Biochemist: Which surface does this 89-residue minibinder cover? The target is a response regulator from the Parcubacteria group, possibly just one domain of it.

Target: MTGEQQQQKILLIEDDKFMTDLIAMRFKKDGLGLDWAENAEIGLAKIKKEKPALILLDIILPGMTGFEFLKKIRADNETASIPVIILSNLGQKVEIEQGMKLGAKDYFIKATHDLSEIMQKINQTLKEETKD

Starting binder: DREREREREREELKRRYERARGRSRDAELFRRFFSIFRWAGEFFDDDDAPRADLKYIIKILANAIERFRKVRHSDDSDRRDRDRRRRRR

Co-folded model of the target and the binder:
């Protein structure tokens, strides 16, 4: 299955290097490509160079917030269709509803969701994109 | 007027988000700490995990504990300094 597709690179926007290291180790184990941006501004620059197949987005970021980032990419036709999964500890109902209204595919709370659950959703989302 | 009222509401929502981030700084650091430990635990459940990977995860955990301890001490000190010093107008 995965050997049939070209390299699919996922962009992680996350400022915590320990969480980033754990995610990267899991991506390596699962054979998925990962690129990393420590803030939203770097994430925007990376998208300009090469569009990722999916974005993992933290909302709590230094500088530009994850919500502002999501608004920006949805407003640009070149990036508006990139699937986004929010991965954040900002998890009150109003924030989850905001993320989903802005077009996130899902919203995971880091403190309460297993990394394996998040990986399952990533793989599911990538399969859905290739069917359309 | 209606446009100005909507703009004022957007600015108020933005301020609420920013205050919530500031007030919950300790809670966010704690949730980051928990997330690191929970996710690291998934690697120890893998019977095939390389020893080098497990050693690196233990380093990550040790460093995360130290980061958490340092922030708690620094935040406590900063709060008391702020209370004693009144540099604002």
């Amino acid at each position: 299955m995965t050997g049939e597709q070209q390299q699919q690179k996922i962009l992680l926007i996350e400022d915590d290097k320990f969480m980033t290291d754990l995610i990267a180790m899991r991506f390596k184990k699962d054979g998925l490509g990962l690129d990393w941006a420590e803030n939203a501004e770097i994430g925007l620059a990376k998208i300009k160079k090469e569009k990722p197949a999916l974005i993992l987005l933290d909302i709590i970021l230094p500088g530009m917030t994850g919500f502002e980032f999501l608004k920006k990419i949805r407003a640009d036709n070149e990036t508006a269709s990139i699937p986004v999964i929010i991965l954040s500890n900002l998890g009150q109902k109003v924030e989850i509803e905001q993320g989903m209204k802005l077009g996130a595919k899902d919203y995971f709370i880091k403190a309460t969701h297993d990394l394996s659950e998040i990986m399952q959703k990533i793989n599911q989302t990538l399969k859905e994109e290739t069917k359309d | 007027d209606r446009e100005r009222e909507r703009e004022r509401e957007r600015e108020e929502l933005k301020r609420r988000y920013e205050r919530a981030r500031g007030r919950s700084r300790d809670a966010e650091l704690f949730r980051r700490f928990f997330s690191i430990f929970r996710w690291a635990g998934e690697f120890f459940d893998d019977d095939d995990a390389p020893r080098a990977d497990l050693k690196y995860i233990i380093k990550i955990l040790a460093n995360a504990i130290e980061r958490f301890r340092k922030v708690r001490h620094s935040d406590d000190s900063d709060r008391r300094d702020r209370d004693r010093r009144r540099r604002r107008r």

Structural biologist: Two binder helices cover a hydrophobic patch around target F18, M19, L22, M25 and L115, bordered by charged residues and the target's K110 to D114 loop. All structures and binding effects here are computed predictions, not experimental measurements.

Biochemist: Does the binder do better or worse with E42->A and F43->I?

Structural biologist: Far worse, by prediction. In the first helix, E42 forms a salt bridge with target R26 and hydrogen-bonds to the L115 and S116 backbone; alanine only grazes L115. Isoleucine keeps F43's contact with target L22 and adds L115, but loses M25 and R26. The lost polar anchoring may matter, though the substitutions aren't separated.

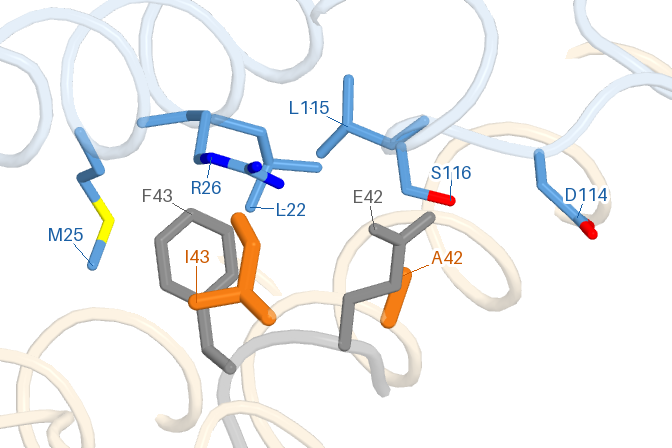
E42->A and F43->I near target L22, R26 and L115, with old side chains gray, new ones orange and target residues blue. Throughout, dashed lines are the polar contacts of just the one model drawn; the description keeps to bonds found in a majority of the models.

Biochemist: Does W39->F with F43->L gain or lose affinity?

Structural biologist: It gains predicted affinity. Phenylalanine keeps tryptophan's packing against target M19, I23, K110 and L115, giving up L87 and a hydrogen bond to the H113 backbone. Leucine trades target M25 for L115. Binder R31 and S35 gain hydrogen bonds to target N89, so the smaller pair may seat the helix better. Both carry forward in the best design so far.

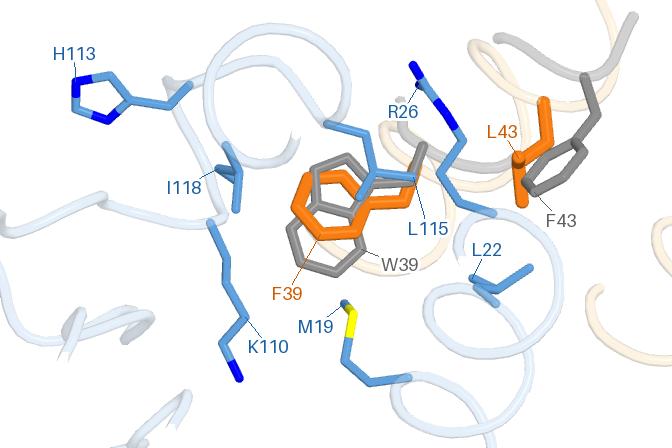
W39->F and F43->L among target M19, L22, K110 and L115.

Biochemist: What should I expect from R31->L with R38->K?

Structural biologist: Essentially no change in predicted binding, so neither is kept. Leucine preserves R31's packing and backbone hydrogen bond with target N89. Lysine loses R38's hydrogen bonds to the target's K110 and A111 backbone, but retains the one to H113 and the D114 salt bridge, which may suffice here.

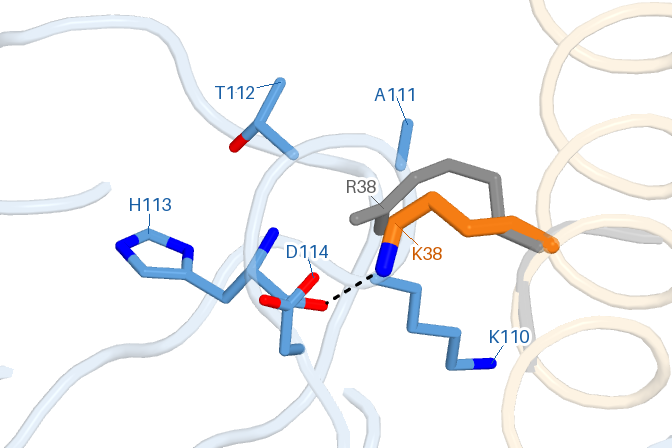
R38->K beside target K110 through D114.

Biochemist: Which way would binding move with R10->F and R38->I?

Structural biologist: Sharply downward in the model. Both first-helix arginines lose their salt bridges to target D114. F10 finds no steady partner, and I38 merely brushes the target loop, unable to donate side-chain hydrogen bonds to its backbone.

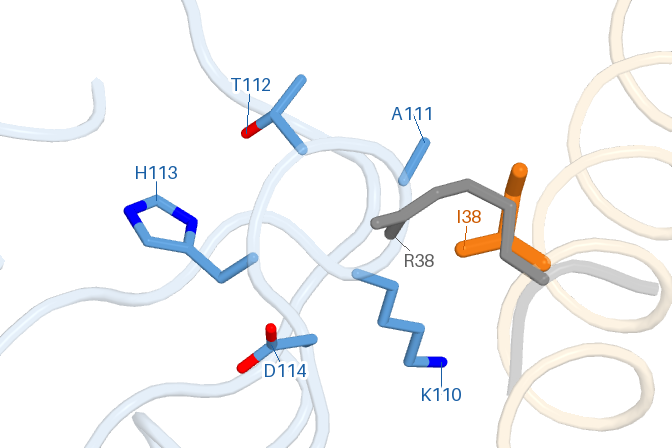
R38->I beside target K110, A111 and D114.

Biochemist: Is F34->I with R38->F better or worse?

Structural biologist: Predicted binding is much worse. F34 normally rests on target A111, beside R38's hydrogen bonds. No reliable binding arrangement emerges, so the new contacts are unknown, but losing the positive charge at 38 is again a suspect.

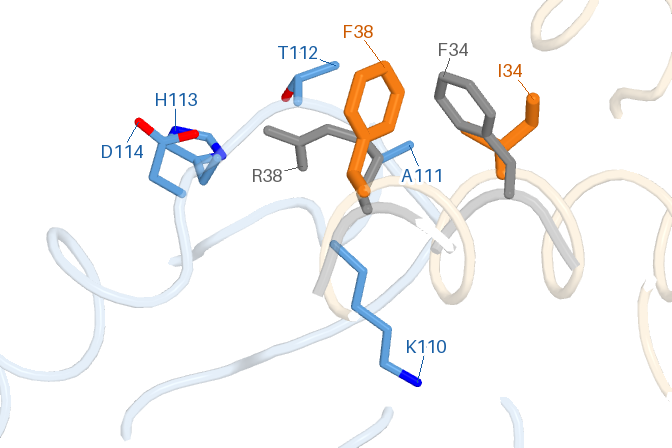
F34->I and R38->F near target A111, T112 and D114.

Biochemist: Is affinity gained or lost with F39->Y and D46->V?

Structural biologist: The model predicts a loss. Tyrosine hydrogen-bonds to the target's H113 backbone but loses packing against I23 and K110. Valine, in a binder loop, still touches target K29 but cannot keep aspartate's salt bridge. Either loss could outweigh the new bond.

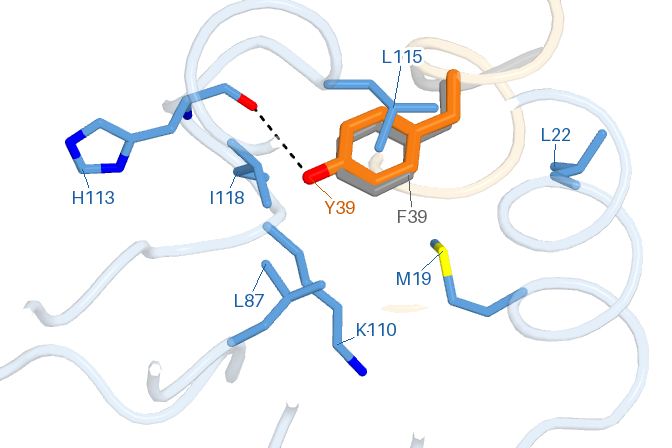
F39->Y among target M19, K110, H113 and L115.

Biochemist: What is the expected effect of R31->P with R67->A?

Structural biologist: It is expected to diminish binding. Proline keeps the backbone hydrogen bond to target N89 but loses the packing, and could strain the helix. In the second helix, alanine still touches target F18 but loses R67's salt bridge to D16. The binder also shifts position, making the cause hard to assign.

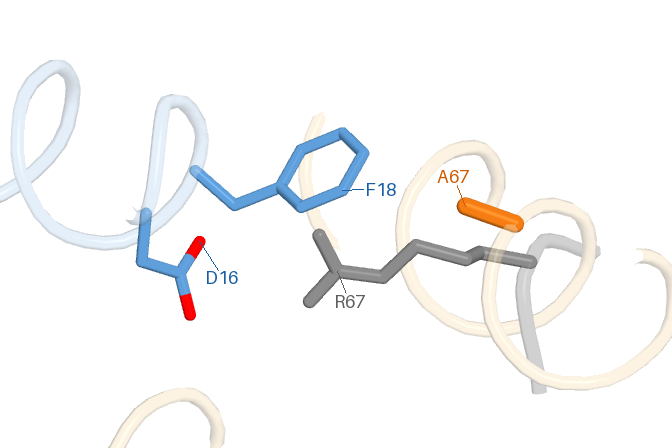
R67->A beside target D16 and F18.

Biochemist: Where would I57->F with A64->F take binding?

Structural biologist: Far downward, the model suggests, with no dependable placement of the binder. These second-helix residues lie against target M25 and F18, respectively. Aromatic rings suit such partners chemically, but may not fit the space.

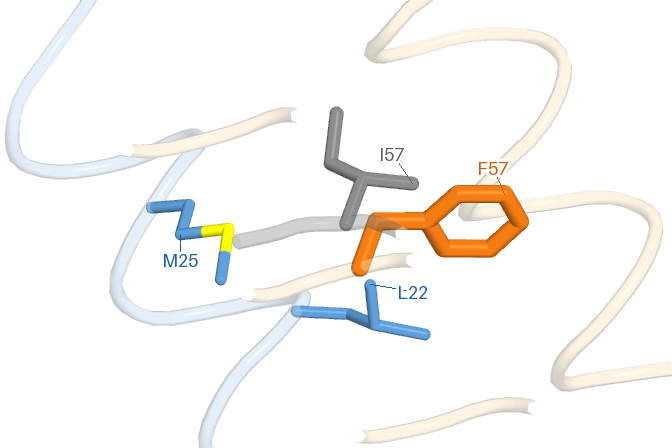
I57->F near target L22 and M25.

Biochemist: Does S35->M with I60->F bind better or worse?

Structural biologist: Much worse in the prediction, which leaves the complex uncertain. S35 hydrogen-bonds to target N89 and touches K110, while binder I60 packs against target F18, D21 and L22. Methionine removes the hydroxyl, and both replacements add bulk, possibly crowding the interface.

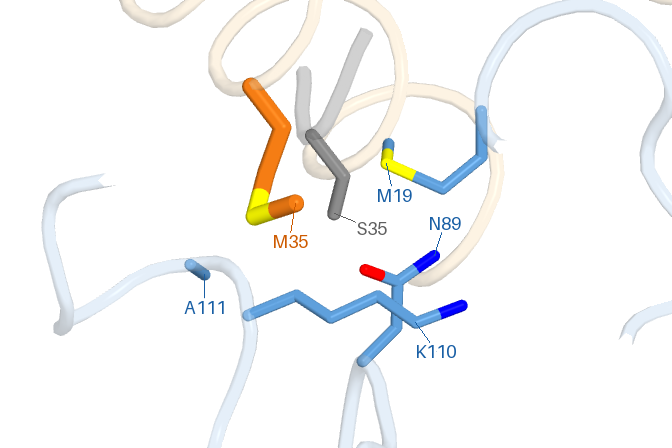
S35->M among target M19, N89, K110 and A111.

Biochemist: Do R10->I and Y56->H gain or lose affinity?

Structural biologist: Neither; predicted affinity is about level, and they aren't kept. Isoleucine gives up R10's salt bridge to target D114. Histidine, in the second helix, loses Y56's hydrogen bond and packing with target D21 but still meets M25. Those lost contacts seem dispensable, which points toward R38->I as the cause of the earlier drop alongside R10->F.

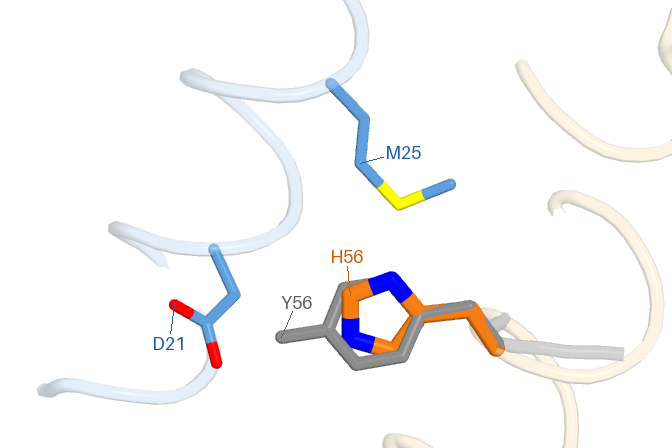
Y56->H beside target D21 and M25.

Biochemist: What effect is expected from Y56->F with A64->L?

Structural biologist: A large expected loss, without a trustworthy bound structure. Phenylalanine cannot hydrogen-bond to target D21, but the histidine mutant managed without that bond. I therefore suspect leucine is too large where A64 meets target F18.

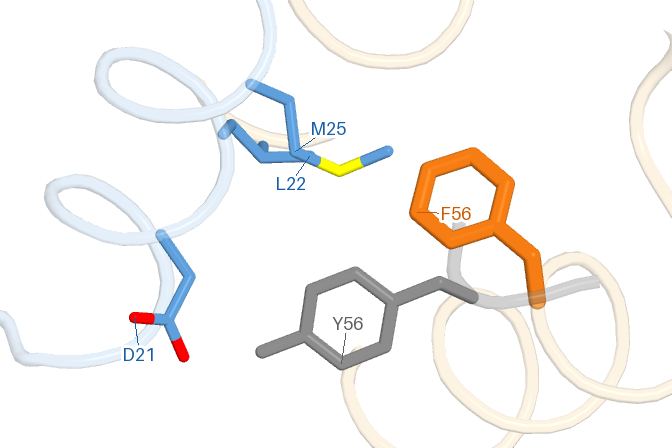
Y56->F near target D21, L22 and M25.

Biochemist: And which direction with R38->E and A64->L?

Structural biologist: Steeply down, by prediction, and the binder's position is again unresolved. Glutamate would put a negative charge near target D114 and the backbone carbonyls that arginine binds. With leucine at 64 also present, charge repulsion and crowding can't be told apart.

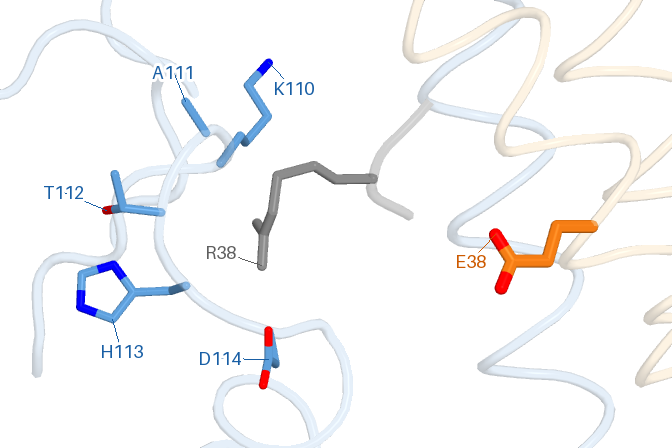
R38->E, overlaid on the earlier design's pose, beside target K110 through D114.

Biochemist: Is F39->S with E42->R better or worse?

Structural biologist: Far worse in the model, with no convincing complex. Serine would leave F39's space among target M19, I23 and L115 largely empty. Arginine would face target R26 with a like charge, where E42 makes a salt bridge. Both are plausible causes.

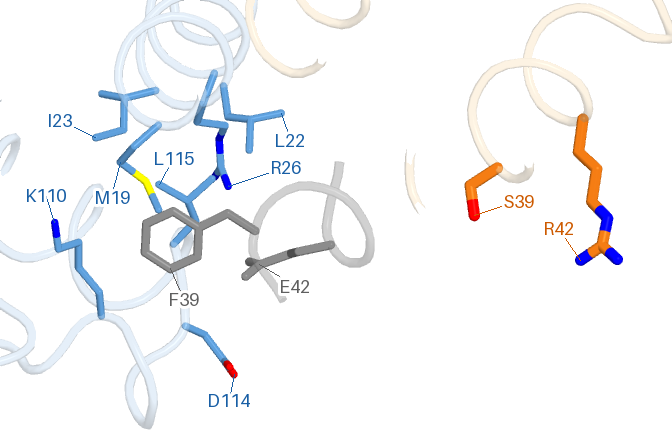
F39->S and E42->R, overlaid on the earlier design's pose, near target M19, R26 and L115.

Biochemist: Does E28->Q with E42->L gain or lose affinity?

Structural biologist: It loses a great deal of predicted affinity, and its placement is unreliable. Binder E28 hardly reaches the target's I60, so suspicion falls on position 42. Leucine cannot replace glutamate's bonds to target R26, L115 and S116, which seem worth its proximity to the negative D114.

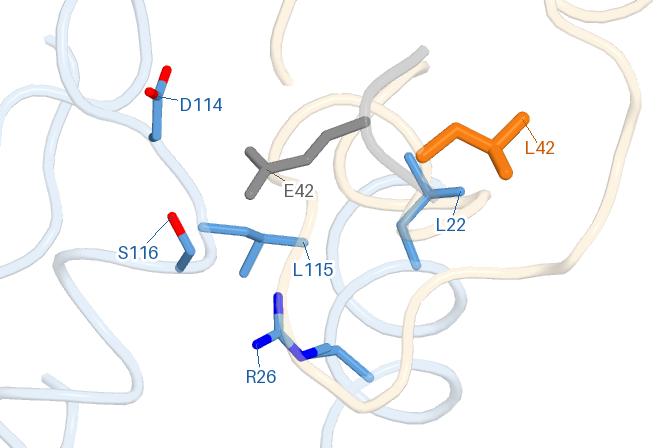
E42->L, overlaid on the earlier design's pose, near target R26, L115 and S116.

Biochemist: What would you expect of F39->S with E42->Q?

Structural biologist: Greatly diminished binding is expected, with no credible bound arrangement. Glutamine can hydrogen-bond but lacks the charge to pair with target R26. Since serine also removes the ring packed against target M19 and L115, this doesn't show whether glutamine alone is tolerated.

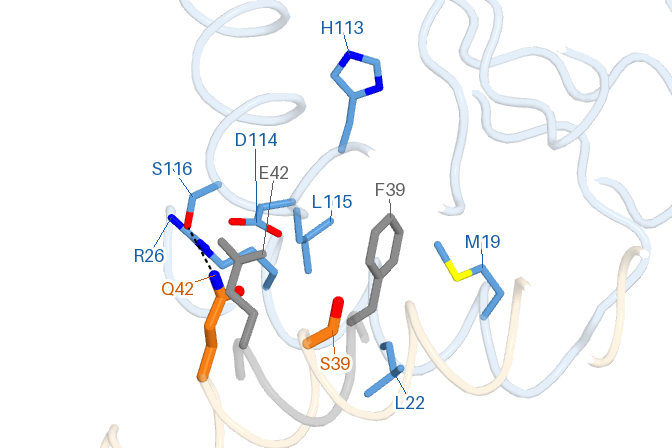
F39->S and E42->Q near target M19, R26, L115 and S116.

Biochemist: Which way does binding move with R31->L and A40->G?

Structural biologist: Upward, the model predicts. Leucine retains R31's contacts with target N89, glycine loosens A40's contact with target L22, and binder S35 regains a hydrogen bond to the target's A111 backbone. That bond also appeared in mutants that didn't improve, so the contacts don't fully explain the gain. Both substitutions enter the best design so far.

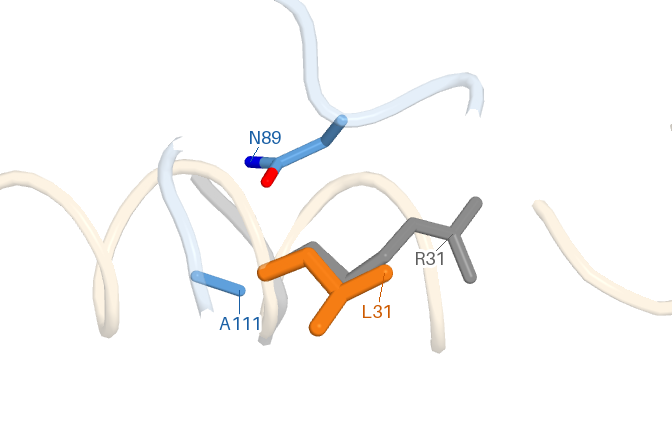
R31->L beside target N89 and A111.

Biochemist: Is R38->K with R67->L better or worse than that?

Structural biologist: Much worse by prediction, with no well-defined complex. Leucine cannot form R67's salt bridge to target D16, and lysine offers the target loop fewer hydrogen-bond donors than R38. Lysine was tolerated earlier, whereas R67->A accompanied a loss. That implicates position 67, although the surrounding sequence now differs.

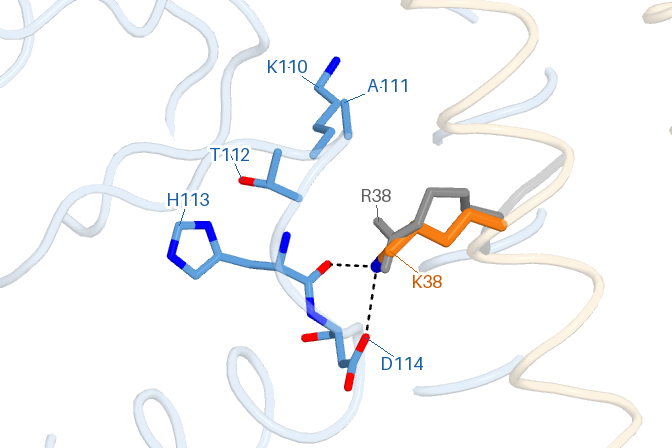
R38->K near target A111, H113 and D114.

Biochemist: Which design is best overall?

Structural biologist: The one carrying R31->L, W39->F, A40->G and F43->L. It is predicted to bind better than the start, with a confidently modelled interface.

Final binder: DREREREREREELKRRYERARGRSRDAELFLRFFSIFRFGGELFDDDDAPRADLKYIIKILANAIERFRKVRHSDDSDRRDRDRRRRRR

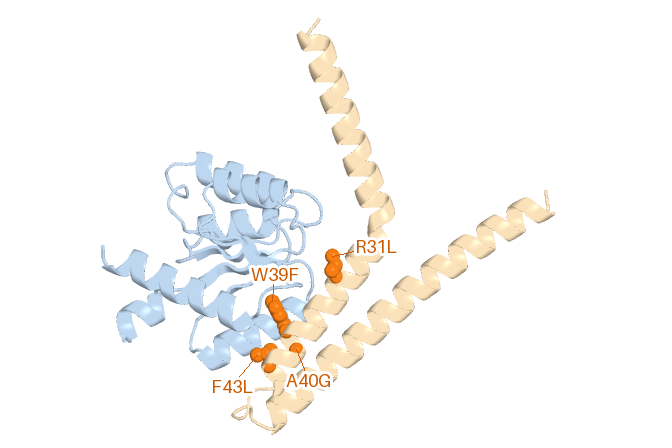
The final complex, with the target pale blue, the binder pale orange and side chains that differ from the start as orange spheres.

Biochemist: So what does this target want from a binder?

Structural biologist: The predictions favor a closely fitted hydrophobic core. Binder F39 and L43 meet the patch around target M19, L22 and L115, while binder I36, I57, I60 and A64 cover F18, L22 and M25. Around that core, they favor complementary charges: a positive side chain at binder 38 for target D114 and its loop, glutamate at 42 for R26 and the nearby backbone, arginine at 67 for D16, and possibly aspartate at 46 for K29. Binder S35 supplies a small hydrogen-bonding group, while positions 10, 31 and 56 allow some variation.

They disfavor extra bulk at binder 35, 57, 60 and 64, serine at 39, and removing or reversing the charges at 38, 42 and 67. Because every mutant carries paired substitutions, these preferences for individual positions remain inferences.